# A minibinder at the edge of a DUF4286 sheet

The target was a DUF4286 domain-containing protein from Psychroflexus.

Target sequence: MLIYNMTMNVDESIHLKWKQWLDESYIPSMLNTKKFSKALITQVMVNEEMGGITYSIQFTAPTESHLEAFQQVHKPKVESKFQQFKGKVVFFSSVLKVVSEH

Starting binder sequence: DYIIEMTVFVDDGDITIFIRIYREDGDDPIDIEYNLIGAKPSQYESFAKFFYKNIREELRSVGVDELDEVLTEVVRQVREALREIEEEEEEEN

Structure prediction before any mutation:
């Protein structure tokens, strides 16, 4: 089981528009790839020196094959949608392996 | 010891940095993709601090907590790459 984590800082001026787009377009598009079983959206409560609002968006991939297929087939098209927020969103993604849950 | 592989792409002002962190005898590399879409040079240092803080917290949260020195070096290389991009943009003006 793998986590595809997106950490995003969103400029305050576009926060509401970004959140609406996230909920209505981005999350559904990611889930509709059928490569993720779950999406968890959290806000990072520690403020950044640069301002903005920081979110962590974690997608659960059931297997490595699901994530590899996402990255090869779906990722470029889905991520092209970030261009609408040019200059106002910075983000990084990482792939994490679930080791344990308690 | 850890090895850092970094590839930088610049396309029409959009910066993408691919980072792979691994051990020579390890099986599970850490892959990171860092995206600065339309970032201004004045933002590069703040973005590097944002990246370091949050990637460090993320890896610690999943039990990977012995990477502080490696992540410090990763961030140093990111800053260097961003500075080189900034110098090229200044020469075009």
């Amino acid at each position: 089981m793998l986590i595809y984590n997106m950490t995003m800082n969103v400029d305050e001026s576009i926060h509401l528009k970004w959140k609406q787009w996230l909920d209505e377009s981005y999350i559904p598009s990611m889930l509709n790839t059928k490569k993720f079983s779950k999406a968890l959206i959290t806000q990072v409560m520690v403020n950044e020196e640069m301002g903005g609002i920081t979110y962590s968006i974690q997608f659960t991939a059931p297997t490595e094959s699901h994530l590899e297929a996402f990255q090869q087939v779906h990722k470029p098209k889905v991520e092209s949608k970030f261009q609408q927020f040019k200059g106002k969103v910075v983000f990084f993604s990482s792939v994490l392996k679930v080791v344990s849950e308690h | 010891d850890y090895i850092i592989e970094m590839t930088v792409f610049v396309d029409d002002g959009d910066i993408t940095i691919f980072i792979r962190i691994y051990r020579e005898d390890g099986d599970d590399p850490i892959d990171i993709e860092y995206n600065l879409i339309g970032a201004k040079p004045s933002q590069y240092e703040s973005f590097a601090k944002f990246f370091y803080k949050n990637i460090r917290e993320e890896l610690r949260s999943v039990g990977v907590d012995e990477l502080d020195e490696v992540l410090t070096e990763v961030v140093r290389q990111v800053r260097e790459a961003l500075r080189e991009i900034e110098e090229e943009e200044e020469e075009e003006n």

All structures here were computed, and each swap's effect was inferred from how a model scored the interface, with nothing measured.

## The binder's first helix and neighboring strands

In trial 1, binder Leu36 to Lys and Lys53 to Glu made the modelled interaction far weaker, and the starting design remained the incumbent. Leu36, in the third strand, had grazed target Val90, while Lys53, in the first helix, had lain against target Val46 and formed a salt bridge with target Glu48. The variant could not be placed reliably, so we had no new contacts to read. Facing an acid with another acid may have hurt, as may putting a charge beside a valine.

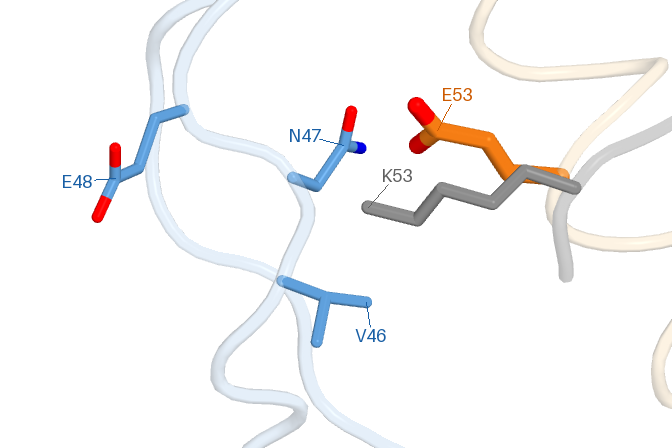
Binder Lys53 to Glu near target Val46, Asn47 and Glu48, with the old side chain gray, the new one orange and target residues blue. In every panel, a dashed line is a polar contact in that particular model; the text goes by what most predictions agree on, which may be fewer bonds.

Trial 2, binder Asp14 to Phe and Lys49 to Arg, was predicted to be harmless, but did not displace the incumbent. In the second strand, the phenyl ring rested against target Gln83, where the aspartate had made a hydrogen bond. On the helix, arginine preserved lysine's salt bridge to target Glu49. Apparently one kind of contact with Gln83 could stand in for another.

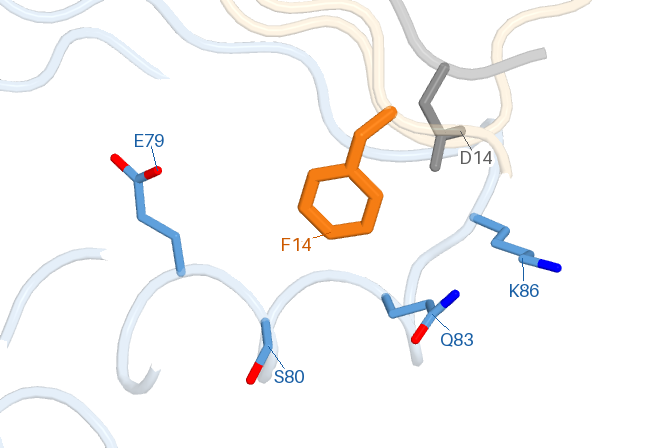
Binder Asp14 to Phe beside target Glu79, Gln83 and Lys86.

Trial 3 brought binder Asn35 to Val and Phe50 to Trp, and the modelled interaction got stronger, making this the new incumbent. Valine, a good strand former, kept asparagine's backbone hydrogen bond and packing with target Phe91. Tryptophan retained the phenylalanine's contacts with target Thr7, Asn9, Glu48, Met50, Val90 and Phe92, reached Met8 and Phe91 too, and hydrogen-bonded to Thr54.

Why might that help? An indole offers both a larger surface and a hydrogen-bond donor, a plausible match for this partly polar patch, though the valine may have shared the credit. The gain came even as binder Lys49 lost its salt bridge and binder Asn54 its hydrogen bond to target Glu48.

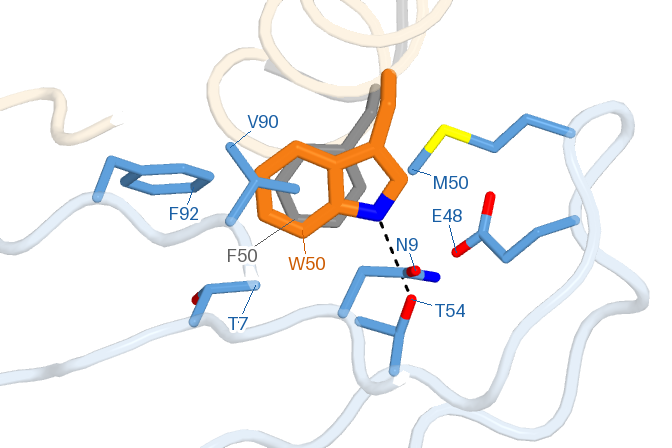
Binder Phe50 to Trp among target Thr7, Asn9, Glu48, Met50, Thr54, Val90 and Phe92.

With binder Ile37 to Ser and Trp50 to Tyr, trial 4 was predicted to destabilize the complex severely, and was dropped. Ile37 had covered target Phe82, Gln83 and Lys86 from the third strand, and Trp50 had filled the patch around target Phe92. No dependable bound arrangement emerged. Shrinking both side chains may have removed too much packing, though we could not divide the blame.

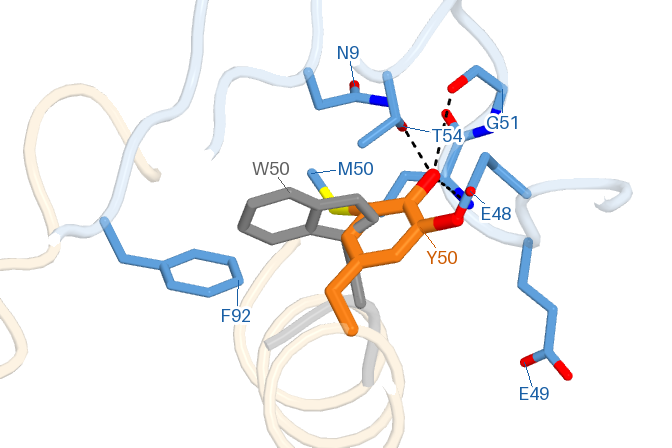
Binder Trp50 to Tyr near target Asn9, Glu48, Met50, Thr54 and Phe92.

Trial 5, binder Gly38 to Phe and Phe51 to Leu, was far inferior by the score and was discarded. Gly38 had sat in a loop, just brushing target Lys86 and Gly87, and helical Phe51 had leaned on target Phe92. Here too, the model found no convincing placement. Perhaps the loop lacked room for a ring, or perhaps Phe92 needed its aromatic partner.

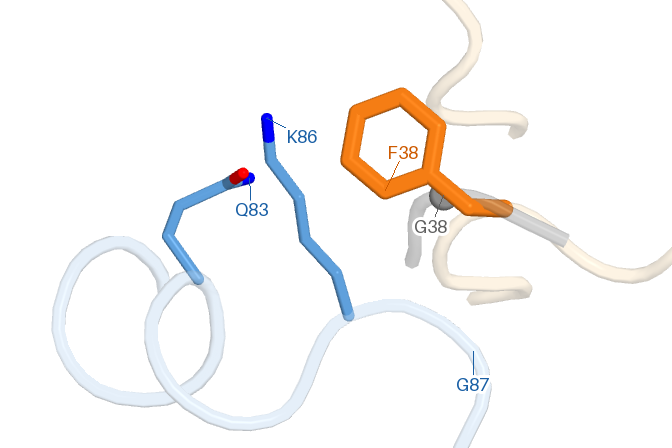
Binder Gly38 to Phe beside target Gln83, Lys86 and Gly87.

Trial 6 combined binder Phe51 to Leu with Asn54 to Ile, and the modelled interaction got much weaker, leaving the incumbent in place. Leucine still met target Phe92, and isoleucine added target Val46 and Thr54 to the asparagine's contacts with Thr7 and Phe92. But binder Trp50 and Lys53 both lost hold of target Glu48. Notice that new contacts were no guarantee of a better prediction. Leu51 was shared with the previous trial, which made it a suspect without isolating it.

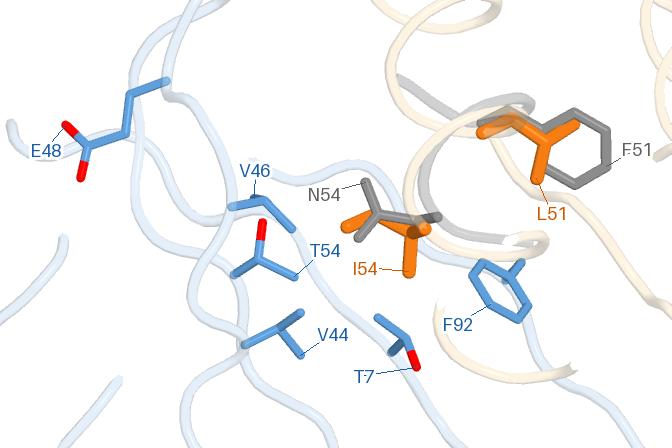
Binder Asn54 to Ile and Phe51 to Leu with target Thr7, Val46, Glu48, Thr54 and Phe92.

For trial 7, binder Asp31 to Asn and Lys53 to Arg left the modelled interaction about the same, so the incumbent stayed. Position 31, in the third strand, only skimmed target Ser93, Ser94 and Val95 in either form. Arginine maintained the salt bridge with target Glu48, suggesting that either positive side chain could serve there.

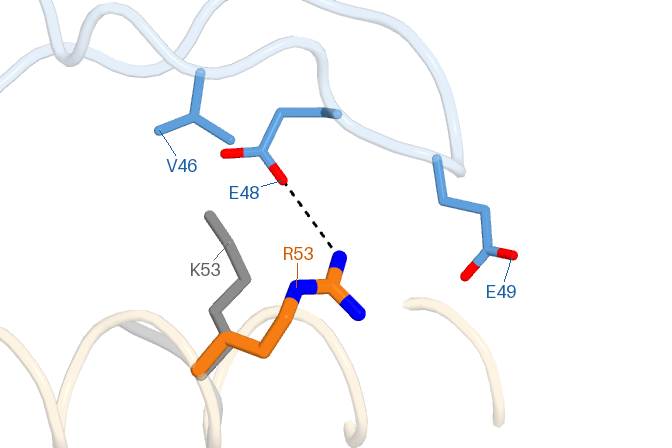
Binder Lys53 to Arg near target Val46, Glu48 and Glu49.

In trial 8, binder Gln43 to Met and Phe47 to Leu were predicted to be harmless, and neither was kept. Methionine gave up glutamine's hydrogen bond to the backbone of target Gly87, while leucine touched target Met50 and Val90 as phenylalanine had. This stretch of the helix seemed to need neither that bond nor that ring.

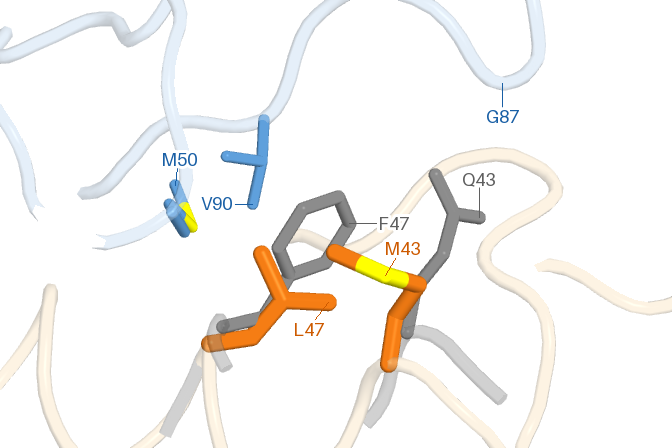
Binder Phe47 to Leu and Gln43 to Met with target Met50, Gly87 and Val90.

## The strand pairing and its surroundings

Trial 9, binder Glu33 to His and Gly38 to Ser, was inferior by the score and was set aside. Histidine preserved the backbone pairing with target Ser93, but reduced a salt bridge with target Lys75 to a hydrogen bond. Serine made closer contact with target Lys86 than glycine had. Losing the ion pair may have outweighed relief from the like charge of nearby target Glu79, or the loop may have needed glycine's flexibility.

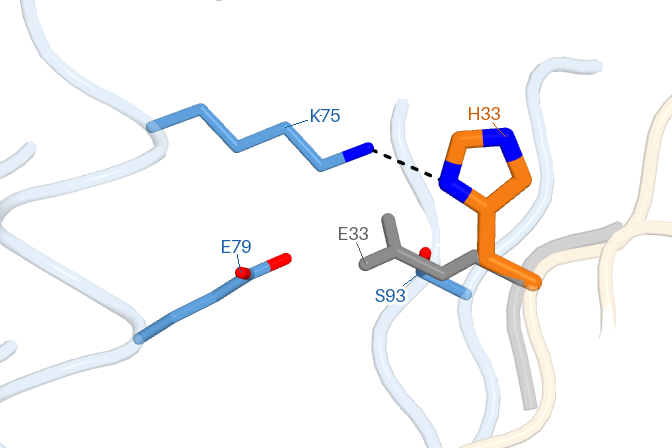
Binder Glu33 to His beside target Lys75, Glu79 and Ser93.

Binder Tyr34 to Trp and Phe51 to Ala, in trial 10, were predicted to be very harmful, and the incumbent stood. Tyrosine had spanned target Val90 and Phe92 from the third strand, whereas tryptophan held only Phe92. Alanine scarcely reached that ring. The likely cost was a thinner hydrophobic cover over the target's strand.

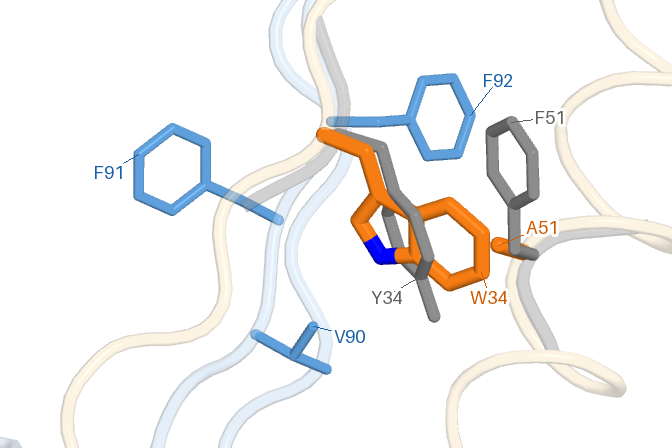
Binder Tyr34 to Trp and Phe51 to Ala against target Val90, Phe91 and Phe92.

Trial 11, binder Ile37 to Met and Phe47 to Lys, was predicted to stabilize the complex and became the incumbent. Methionine kept isoleucine's contacts with target Phe82, Gln83 and Lys86 and its backbone bond to Gly87, while extending to Val89 and Phe91. Lys47 still touched target Val90 but let go of Met50. Nearby, binder Asp12 and Asp14 now formed salt bridges with target Lys86. A long, flexible, nonpolar side chain plausibly suited the space between the target's helix and strand, although Met37 was not tested apart from Lys47.

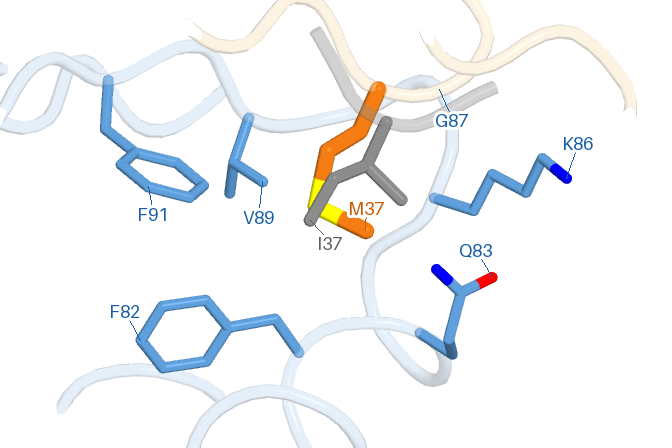
Binder Ile37 to Met among target Phe82, Gln83, Lys86, Gly87, Val89 and Phe91.

In trial 12, binder Met6 to Ala and Asp14 to Asn made the modelled interaction far weaker, and both were dropped. Asparagine kept the hydrogen bond to target Gln83 but lost the packing and salt bridge with target Lys86. Farther off, binder Glu58 and Val62 stopped packing against target Asn5 and Leu96, respectively. Position 6, in the first strand, had no lasting target contact in either form, so any harm there was presumably indirect, perhaps through the binder's own fold.

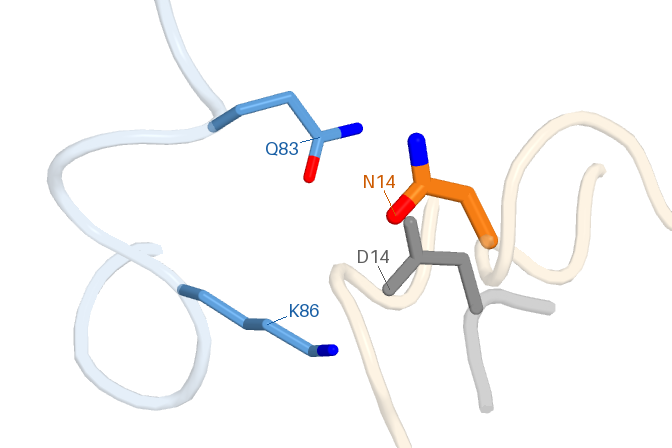
Binder Asp14 to Asn beside target Gln83 and Lys86.

Trial 13 paired binder Glu33 to Asp with Met37 to Val and was predicted to be harmful, so the incumbent remained. Aspartate kept the salt bridge to target Lys75. Valine retained target Phe82, Val89 and Phe91, even adding a backbone bond to Val89, but no longer reached Gln83 or Lys86. Binder Asp14 lost Lys86 as well. Reach may have mattered at position 37, though the shorter acid could also have contributed.

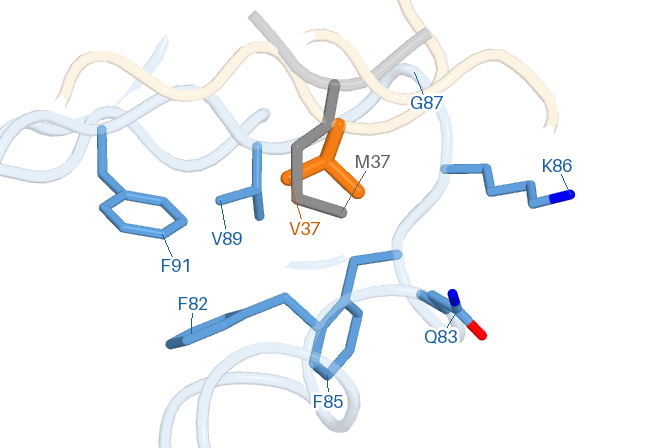
Binder Met37 to Val near target Phe82, Gln83, Lys86, Val89 and Phe91.

## The binder's helices

Trial 14, binder Lys49 to Arg and Asn54 to His, was level with the incumbent by the score and was not adopted. Arginine restored a salt bridge to target Glu49. Histidine kept target Thr7 and Phe92, added Val44 and Thr54, and hydrogen-bonded to Glu48, while binder Trp50 lost touch with that glutamate. The contacts did not explain why these additions brought no gain.

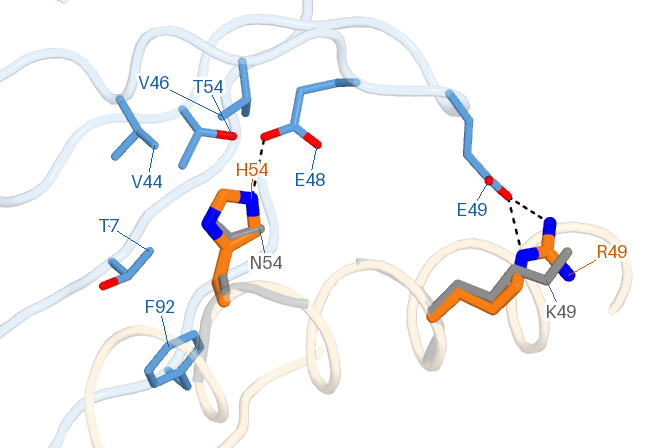
Binder Asn54 to His and Lys49 to Arg with target Thr7, Val44, Glu48, Glu49, Thr54 and Phe92.

In trial 15, binder Val75 to Ile and Glu89 to Tyr were predicted to be harmless, and the incumbent was unchanged. Both lay in the second helix and had no persistent contact with the target before or after, which probably explained the indifference.

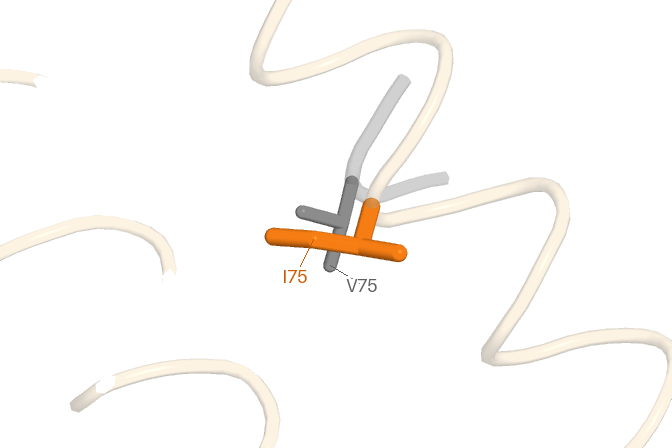
Binder Val75 to Ile, with no target residue close enough to be drawn.

Trial 16, binder Ile32 to Val and Leu59 to Phe, was far inferior by the score and went no further. Both residues had been at the fringe of the interface. Valine, in the third strand, now pressed against target Phe92, and phenylalanine, in the first helix, against target Ser94 and Leu96. Those closer contacts did not account for the loss, and disturbed packing within the binder was only a guess.

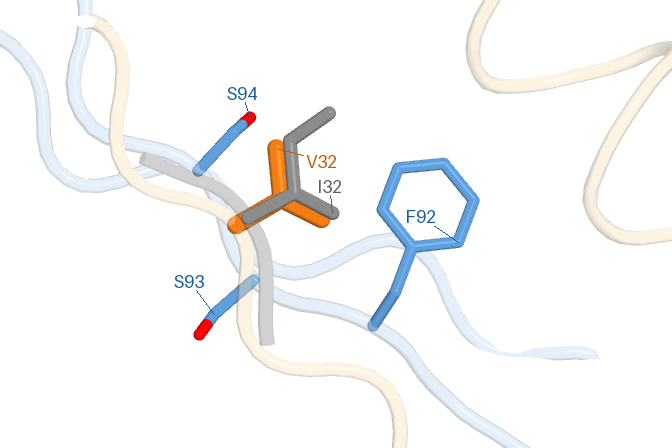
Binder Ile32 to Val beside target Phe92, Ser93 and Ser94.

## Around target Lys75 and Lys86

With binder Met37 to Arg and Leu59 to Met in trial 17, the modelled interaction got weaker, and the incumbent held. Arginine kept target Lys86 and the backbone bond to Gly87, but abandoned Phe82, Gln83, Val89 and Phe91. Binder Asp12 also lost its salt bridge to Lys86. Position 59 still only brushed target Leu96. Length alone seemed insufficient at position 37, where a positive tip would sit poorly between hydrophobic residues and a lysine.

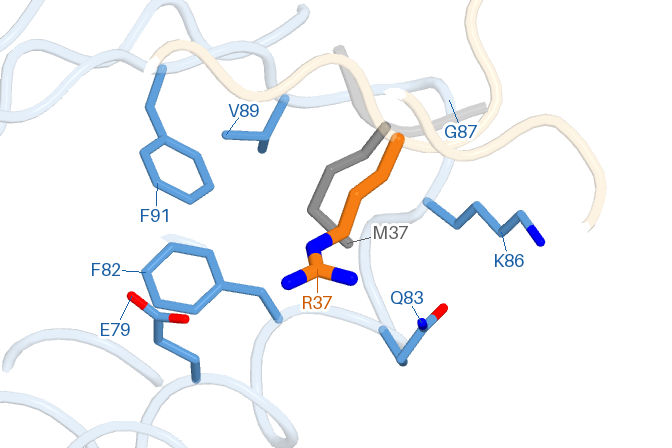
Binder Met37 to Arg near target Phe82, Gln83, Lys86, Gly87, Val89 and Phe91.

Trial 18, binder Glu33 to Asp and Leu36 to Phe, was predicted to destabilize the complex greatly and was discarded. Aspartate again held target Lys75 and Ser93, this time clear of Glu79. Phenylalanine sat more firmly on target Val90 than leucine had, but binder Met37 lost target Phe91. The ring may have nudged the strand out of place, although Asp33 had also appeared in the weaker design of trial 13.

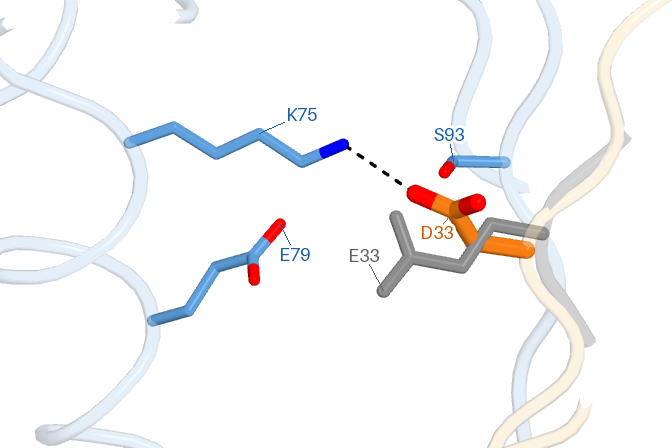
Binder Glu33 to Asp beside target Lys75, Glu79 and Ser93.

Trial 19 joined binder Asp14 to Asn with Asn54 to His, and the modelled interaction hardly changed, so the incumbent stayed. Asparagine again kept target Gln83 and lost Lys86, while histidine again added target Val44, Thr54 and a hydrogen bond to Glu48. Now recall trial 12, where the same swap at position 14 accompanied a large loss. The comparison pointed to Met6 to Ala as the likelier cause, unless histidine was compensating here.

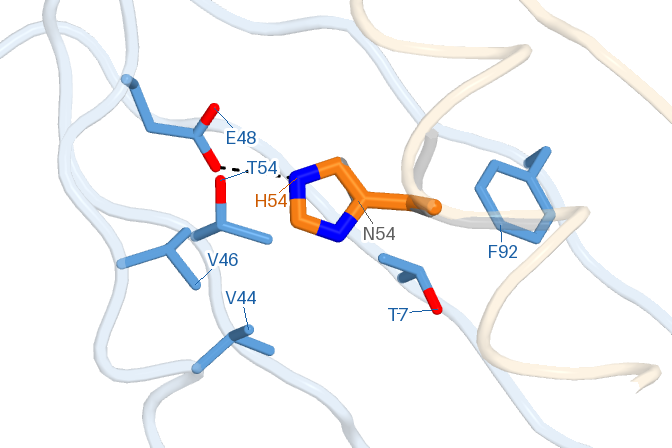
Binder Asn54 to His among target Thr7, Val44, Val46, Glu48, Thr54 and Phe92.

## What the target asked of a binder

The best design was the incumbent from trial 11, carrying Asn35 to Val, Ile37 to Met, Phe47 to Lys and Phe50 to Trp. It was far superior to the start by the score, with a confidently predicted interface.

Final binder sequence: DYIIEMTVFVDDGDITIFIRIYREDGDDPIDIEYVLMGAKPSQYESKAKWFYKNIREELRSVGVDELDEVLTEVVRQVREALREIEEEEEEEN

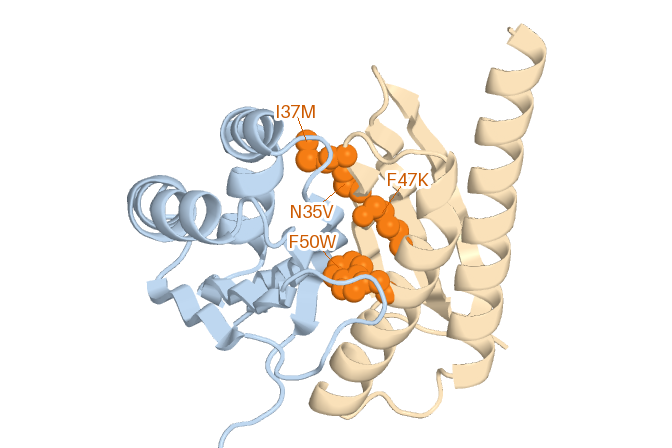
The whole final complex, with the target pale blue, the binder pale orange and side chains that differ from the start as orange spheres.

So what did the predictions favor? The foundation was a strand pairing, with the backbones of binder positions 33, 35 and 37 bonded to target Ser93, Phe91 and Gly87. Along that strand they favored glutamate at 33 facing target Lys75, valine at 35, and a long, nonpolar methionine at 37 reaching target Phe82, Val89 and Phe91.

Over target Val90 and Phe92, they favored an aromatic cluster of binder Tyr34, Trp50 and Phe51, with the tryptophan also bonding to target Thr54. Binder Glu58 and Val62 extended the interface to target Asn5, Ser94 and Leu96. At the rim, lysine or arginine at binder position 53 suited target Glu48, and binder Asp12 and Asp14 paired with target Lys86, though the charge at 14 appeared dispensable. Binder positions 43, 47 and 49 were forgiving.

The cautions all came from paired swaps, so each remained an inference. The predictions argued against shrinking binder Phe51 or Met6, putting a short or charged side chain at 37, reversing the charge at 53, replacing Glu33, Leu36 or Gly38, and adding a ring at 59 merely because it touched more of the target.